# Nanobody design against a DUF4258 domain-containing protein

Target sequence: MAVLKKIHEFGKRNRIEFTHHARLRMYKRGISAEDIRECLLKGRIVESHPNDRPYPSYLLFLEDKYLYTVCAVAETKIYIITAYYP

Starting nanobody, numbered sequentially along the chain: QVQLVESGGGSVQAGGSLRLSCAASGQISDIEGMGWFRQAPGKEREGVAALLTLLGSTYYADSVKGRFTVSLDNAKNTVYLQMNSLKPEDTALYYCAAAERPFPRGLGPVPGAYWGQGTQVTVSA

Co-folded model of the target and the binder:
């Protein structure tokens, strides 16, 4: 399964975990959990780091909102590491 | 505030190696990007290498790919730039930078970034 398809499926099933760091940065930057989910569902992968540990990581971009999301893709969920506007 | 202190610059002959260090202190828990920029006399400052502190993902300027390696020691809050196969064109003042968001893939500047004082690297033919 292509990794973007996997990210899409985790977004659809709301298999999303926000780290404490991510929640703090989202709050400060005015980014909601729904903004993140939309980025997972509709965003494009703009960077791939498949050798990152403990999980491969990706930078997604949602053009509609100019939103970047950094995520780590585990076996059963996605961890949101940080998110920001350009 | 964040303070950055570079070290490790110097003079080497072409083909040589140097390792730069940048020790970070202060409010470092908010830093999401760290990296290295350089400025040669009469030229604009350019990005060299950067990393995402939370995941260790690395980015490089095309001119240094395969020769330079950026890395982070979380225990020491120190970022390194290992520079191998140095060329005279690498001669520049090298700056450590830290930002409260990741540096962009093009290694452009980030508003509000913290900068070190710079360390000189000189590569002779």
């Amino acid at each position: 399964m292509a990794v973007l398809k996997k990210i899409h499926e985790f977004g659809k099933r709301n298999r999303i975990e926000f780290t404490h760091h991510a929640r703090l940065r989202m709050y400060k930057r005015g980014i909601s959990a729904e903004d993140i989910r939309e980025c997972l569902l509709k965003g494009r992968i703009v960077e791939s780091h498949p050798n990152d540990r403990p999980y491969p990581s990706y930078l997604l971009f949602l053009e509609d909102k100019y939103l970047y999301t950094v995520c780590a893709v585990a076996e059963t969920k996605i961890y949101i590491i940080t998110a920001y506007y350009p | 505030q964040v303070q950055l202190v570079e070290s490790g610059g110097g003079s080497v002959q072409a083909g040589g190696s140097l390792r730069l260090s940048c020790a970070a202190s202060g409010q470092i828990s908010d830093i999401e990007g760290m990296g290295w920029f350089r400025q040669a006399p009469g030229k604009e400052r350019e990005g060299v290498a950067a990393l995402l502190t939370l995941l260790g993902s690395t980015y490089y300027a095309d001119s240094v790919k395969g020769r330079f390696t950026v890395s982070l020691d979380n225990a020491k809050n120190t970022v390194y730039l290992q520079m191998n196969s140095l060329k005279p064109e690498d001669t520049a003042l090298y700056y450590c930078a830290a930002a409260e968001r990741p540096f962009p893939r093009g290694l452009g500047p980030v508003p509000g970034a913290y900068w070190g004082q710079g360390t000189q690297v000189t590569v002779s033919a």

All structures and binding changes described here were computed predictions, and none was measured.

## 1. L55T + S57N

Following L55T + S57N, the complex showed greatly improved predicted binding, and this candidate became the working design. In CDR2, Thr55 kept leucine's contact with target Ile81. Ser57 had touched target His49 and hydrogen-bonded to Asp52, whereas Asn57 rested against Asp52 and bonded to the backbone of Arg53. The longer amide may suit this polar loop, although neither mutation was tested alone.

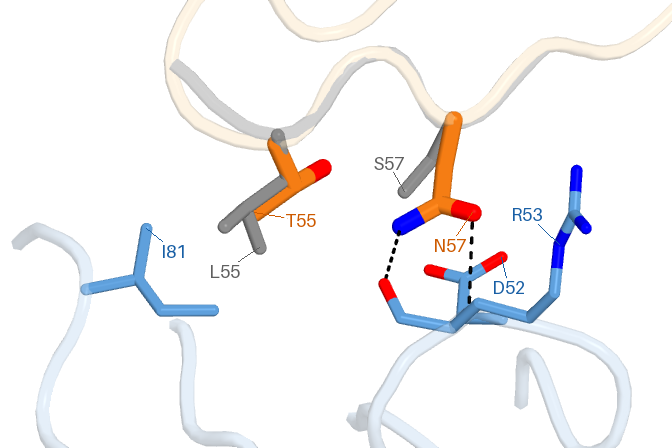
S57N and L55T near target Asp52, Arg53 and Ile81, with the old binder overlaid on the new pose (old side chains gray, new ones orange, target blue). The close-ups each come from a single predicted structure, whose polar contacts are dashed; some don't hold up in repeat predictions, and the text doesn't count them.

## 2. N57L + R105Y

Relative to the working design, N57L + R105Y was predicted to bind far worse, and the variant could not be placed reliably. Leucine cannot reproduce Asn57's side-chain hydrogen bonding. In CDR3, Arg105 had lain against target Glu47 and His49 and bonded to the Ser48 backbone, so either substitution could have removed polar support.

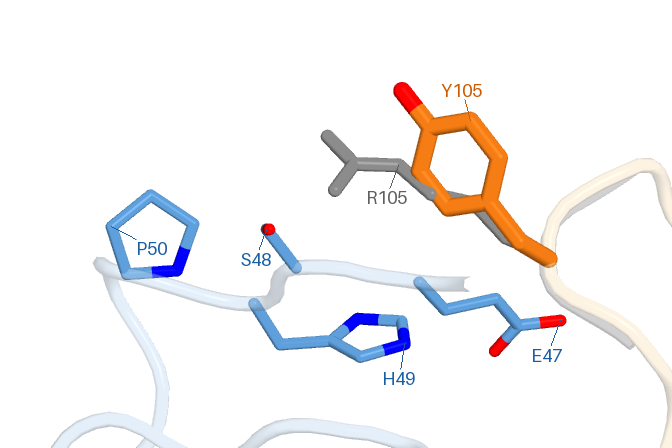
R105Y overlaid on the earlier pose, beside target Glu47, Ser48 and His49.

## 3. L54M + R101L

Modelled engagement of the target by the L54M + R101L variant waned sharply. In CDR2, Met54 retained Leu54's contacts with target His21 and Ile81 but lost Thr82. In CDR3, Leu101 still met target Tyr84 but gave up arginine's contact with Pro86 and its hydrogen bond to the Tyr85 backbone, which a hydrocarbon side chain cannot make.

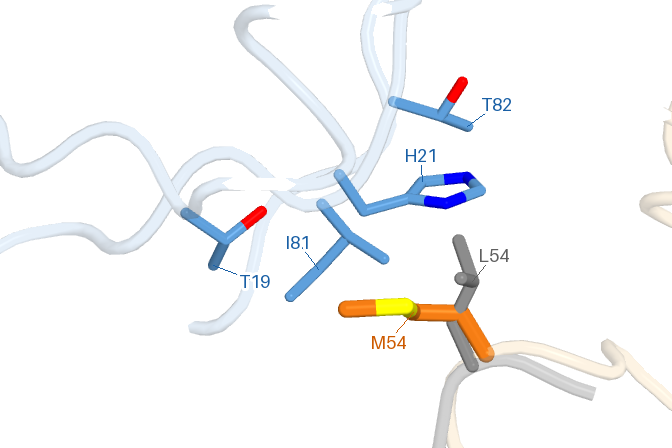
L54M beside target His21, Ile81 and Thr82.

## 4. D30Y + R101M

In this binder, D30Y + R101M greatly reduced predicted binding and left the pose uncertain. Asp30 in CDR1 had formed salt bridges with the target's helical Arg25 and Lys28, which neutral tyrosine cannot do. Methionine offered much of Arg101's length without its hydrogen-bond donors, so two anchors may have gone at once.

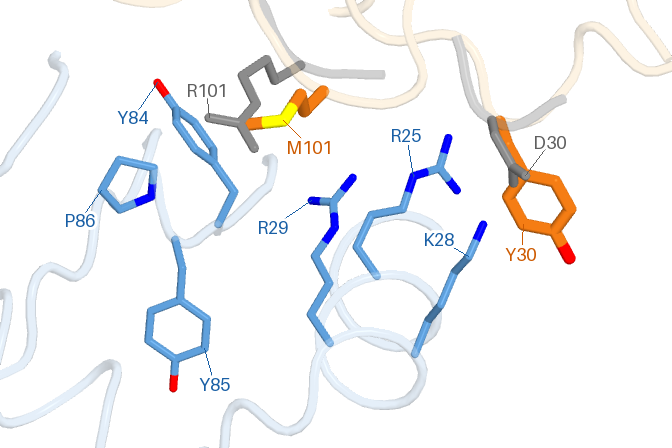
R101M and D30Y with target Arg25, Lys28, Tyr84 and Tyr85.

## 5. L54V + T55G

Once L54V + T55G was made, the binder was expected to grip far more loosely, and no dependable pose emerged. Leu54 and Thr55 had both covered target Ile81. Shortening one side chain and deleting the other plausibly exposed that hydrophobic spot, and glycine may also have loosened CDR2.

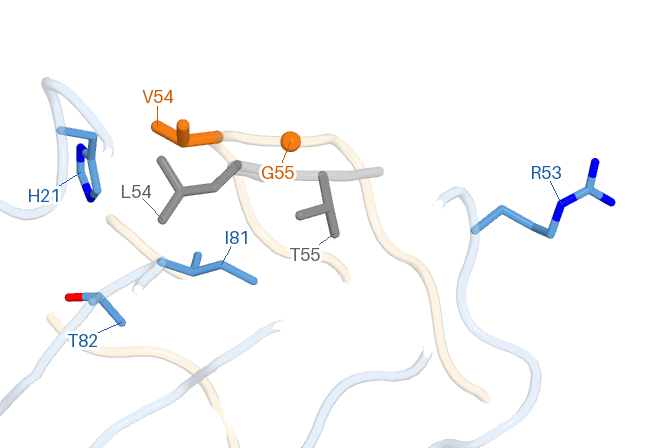
L54V and T55G near target His21, Ile81 and Thr82.

## 6. L52I + R105S

With L52I + R105S, the binder ended up binding much worse in the prediction. Binder Leu52 had only grazed target Ile81, and isoleucine made no lasting contact. Ser105 preserved the backbone hydrogen bond and contact with target Glu47 but no longer reached Ser48 or His49. Lost reach or positive charge may have mattered, despite a new bond from binder Asn57 to target Asp52.

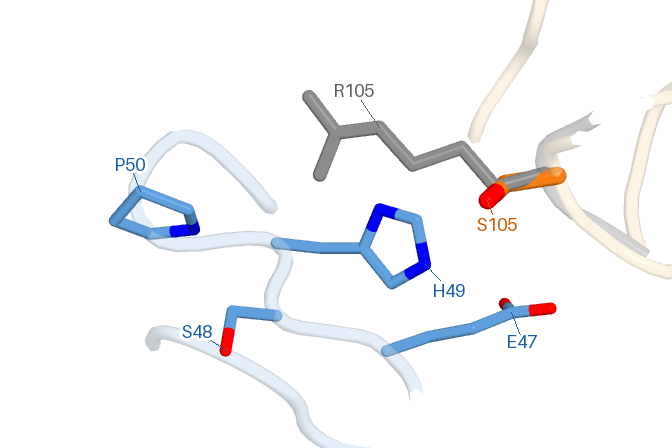
R105S beside target Glu47, Ser48 and His49.

## 7. R101L

Following R101L alone, the complex showed severely impaired predicted binding, with no trustworthy pose. This isolated the importance of Arg101, which had lain against target Tyr84 and Pro86 while bonding to the Tyr85 backbone. The end of the target chain apparently called for a long side chain with a hydrogen-bonding tip.

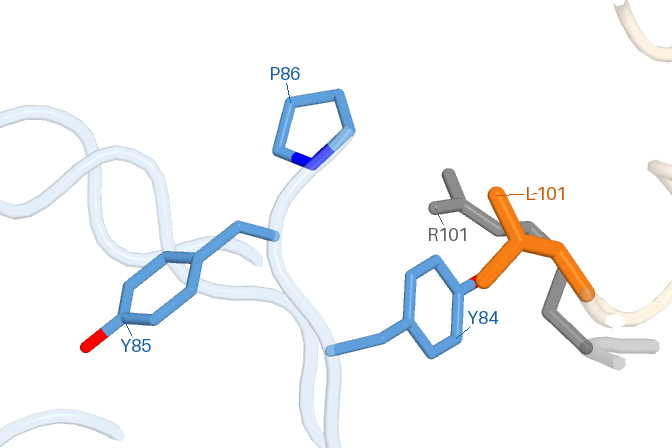
R101L beside target Tyr84, Tyr85 and Pro86.

## 8. I28T + P104R

Relative to the working design, I28T + P104R probably bound better by the prediction, and both mutations were carried forward. Binder position 28 made no stable contact before or after. In CDR3, Pro104 had only brushed target Glu47, whereas Arg104 formed a salt bridge with it and leaned on Leu59. That pairing is the likelier explanation, though it was not isolated. Binder Tyr59 also gained a hydrogen bond to target Asp52, while binder Arg105 let go of Ser48 and His49.

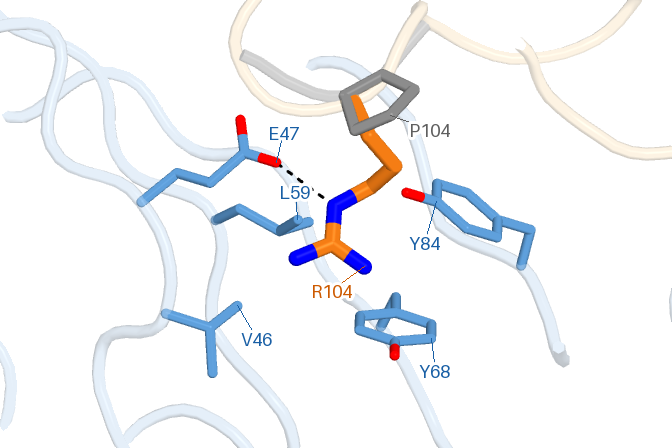
P104R near target Glu47, Leu59 and Tyr68.

## 9. D30S + P102R

Predicted engagement by the D30S + P102R variant fell steeply, and its placement was unreliable. Serine removed the charge that had paired Asp30 with target Arg25 and Lys28. Pro102 had sat against target Thr82 and Tyr84, where a long, charged arginine may have fitted poorly or cost CDR3 some rigidity.

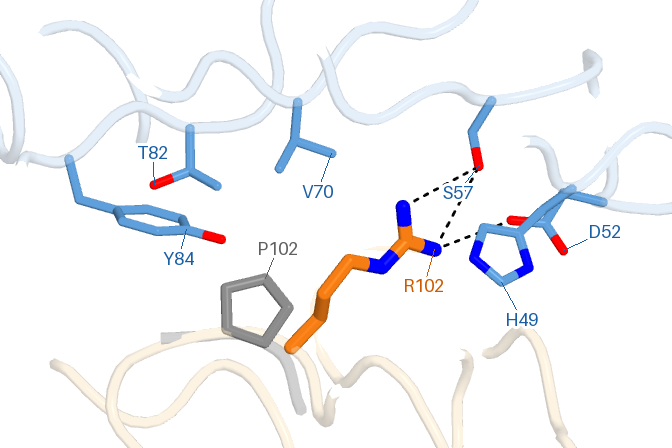
P102R near target Val70, Thr82 and Tyr84.

## 10. L52N

In this binder, L52N boosted predicted binding and joined the working design. Binder Asn52 made no persistent target contact, where leucine had skimmed Ile81, and binder Pro102 lost its contact with target Tyr84. The contacts did not explain the gain; an effect on the shape of CDR2 is one possibility.

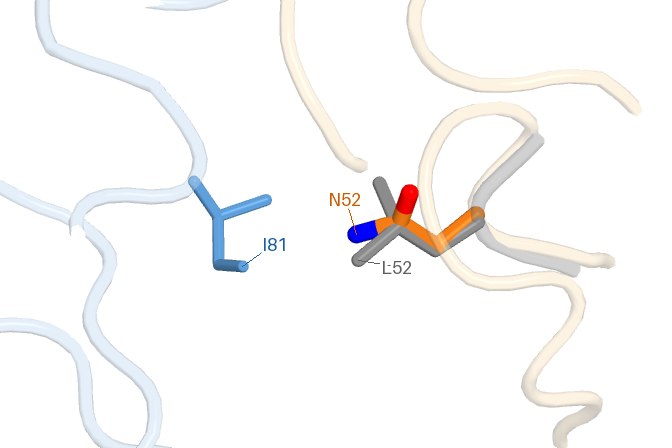
L52N with target Ile81.

## 11. T55Y + R101L

Once T55Y + R101L was made, the modelled grip became much looser. Tyr55 kept threonine's contact with target Ile81 and added Pro54, but Leu101 again lacked the bond to the target's Tyr85 backbone. Since R101L had been very damaging alone, this candidate said little about tyrosine at position 55.

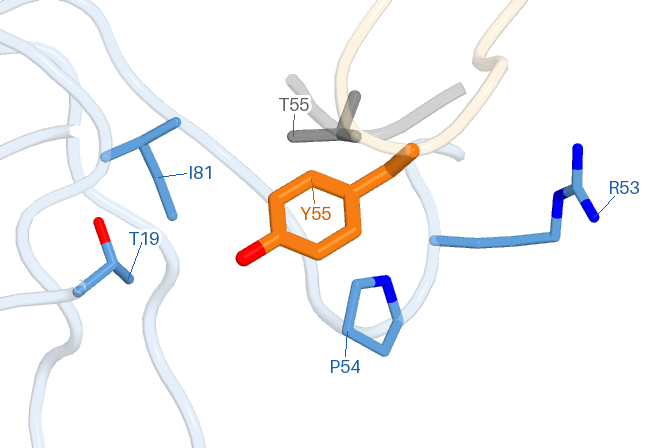
T55Y near target Arg53, Pro54 and Ile81.

## 12. L54E + R101K

As for L54E + R101K, predicted binding ended up far worse, without a credible pose. Glutamate put a charge where Leu54 had met target Ile81 and Thr82, probably an unfavorable setting. Lysine kept the charge of Arg101 but lacked its flat, multi-donor guanidinium group. The pairing left open whether lysine alone would have served.

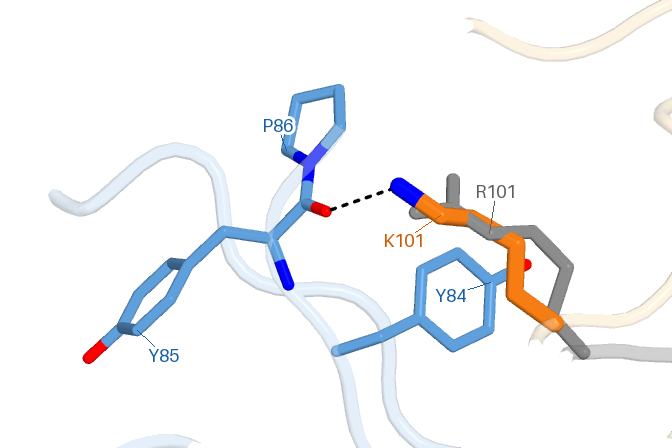
R101K beside target Tyr84, Tyr85 and Pro86.

## 13. L54I + P109D

Following L54I + P109D, the complex showed essentially unchanged predicted binding, and the working design stayed as it was. Ile54 maintained leucine's contacts with target Ile81 and Thr82 and added His21, consistent with a conservative hydrophobic swap. Position 109 in CDR3 had no sustained target contact as either proline or aspartate.

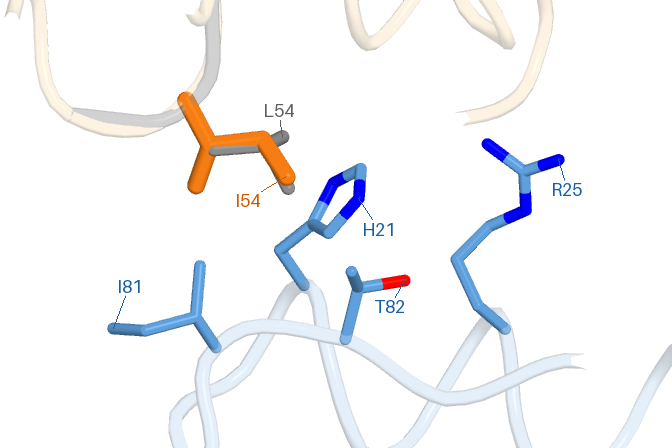
L54I beside target His21, Ile81 and Thr82.

## 14. N57Y + R104Y

Relative to the working design, N57Y + R104Y was expected to bind much worse, and its pose was unresolved. One tyrosine replaced the amide that had bonded to the target's Arg53 backbone, and the other removed the salt bridge to target Glu47. Bulky rings may have been poor substitutes at these polar sites.

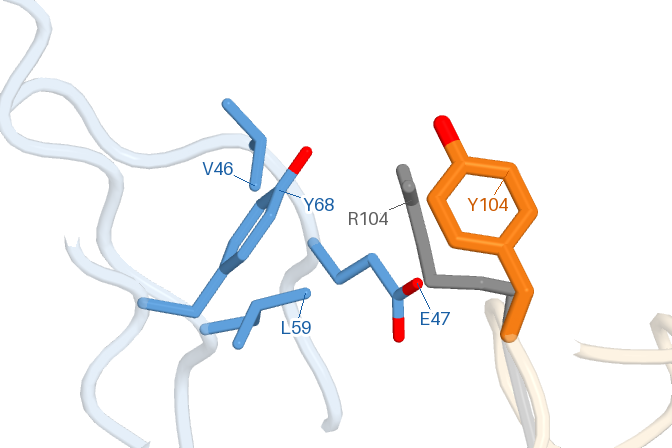
R104Y overlaid on the earlier pose, near target Glu47, Leu59 and Tyr68.

## 15. Y59E + R101S

Computed engagement by the Y59E + R101S variant dropped heavily, leaving no convincing pose. Tyr59 in CDR2 had touched target His49 and hydrogen-bonded to Asp52, which glutamate would be likely to repel. Serine was probably too short to take over Arg101's contacts with target Tyr84 and Tyr85.

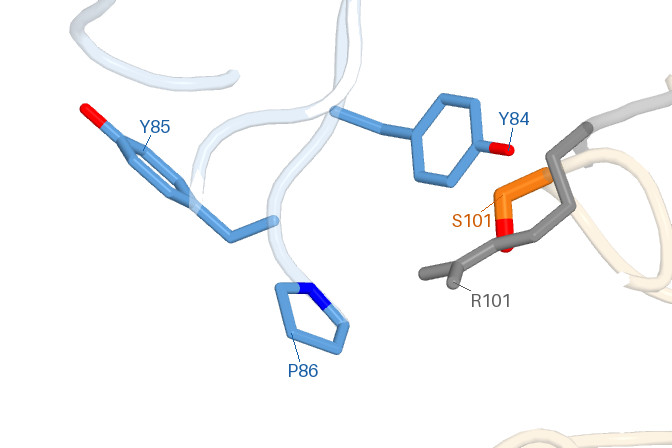
R101S beside target Tyr84, Tyr85 and Pro86.

## 16. L54V + R104I

In this binder, L54V + R104I cut predicted binding substantially. The smaller Val54 touched target His21 and Ile81 but lost Thr82. Ile104 still met target Glu47, though without arginine's salt bridge or its contact with Leu59. Both losses could have contributed.

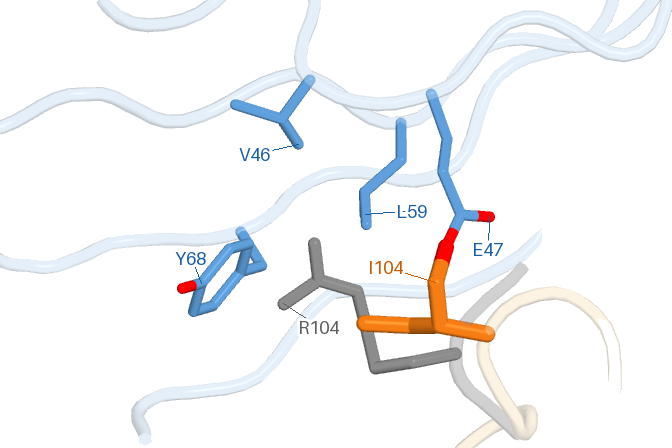
R104I near target Glu47, Leu59 and Tyr68.

## 17. L54I + E100D

Once L54I + E100D was made, the binder was predicted to grip more tightly, and both mutations were kept. Ile54 met target Ile81 and Thr82 just as leucine had. In CDR3, Asp100 retained glutamate's backbone hydrogen bond to target Arg29, so the contacts did not account for the gain. The neutral result of L54I + P109D hinted at a role for E100D without proving it.

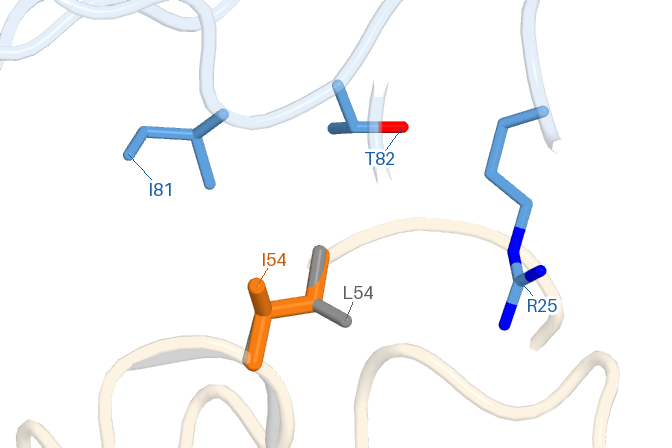
L54I beside target Arg25, Ile81 and Thr82.

## Final design

Candidate 17 was the best overall, carrying I28T + L52N + L54I + L55T + S57N + E100D + P104R. It had a confidently modelled interface and was predicted to bind far better than the starting nanobody.

Final sequence: QVQLVESGGGSVQAGGSLRLSCAASGQTSDIEGMGWFRQAPGKEREGVAALNTITGNTYYADSVKGRFTVSLDNAKNTVYLQMNSLKPEDTALYYCAAADRPFRRGLGPVPGAYWGQGTQVTVSA

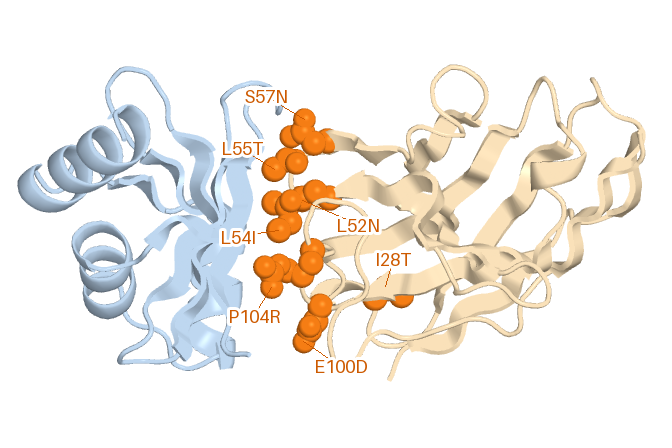
The final complex, with the target pale blue, the binder pale orange and side chains that differ from the start as orange spheres.

## What the predictions favored

The predictions favored acidic CDR1 side chains opposite the target's basic helix: Asp30 paired with Lys28, and Glu32 with Arg25 and Arg29. In CDR2, they favored leucine or isoleucine at 54 against target Ile81 and Thr82, with Thr55 alongside. Binder Asn57 and Tyr59 supplied hydrogen bonds to the target's Asp52–Arg53 loop, and asparagine was preferred to leucine at binder position 52 for unclear reasons.

In CDR3, the best-supported requirement was Arg101, lying against target Tyr84 and bonding to the Tyr85 backbone. Compact Pro102 sat on target Thr82, while Arg104 and Arg105 engaged target Glu47, the former through a salt bridge.

Every candidate that replaced one of these arginines, neutralized Asp30, removed the Asn57 amide, or put valine, methionine or glutamate at binder position 54 had much weaker predicted binding. Those changes looked best avoided, although only R101L was tested on its own.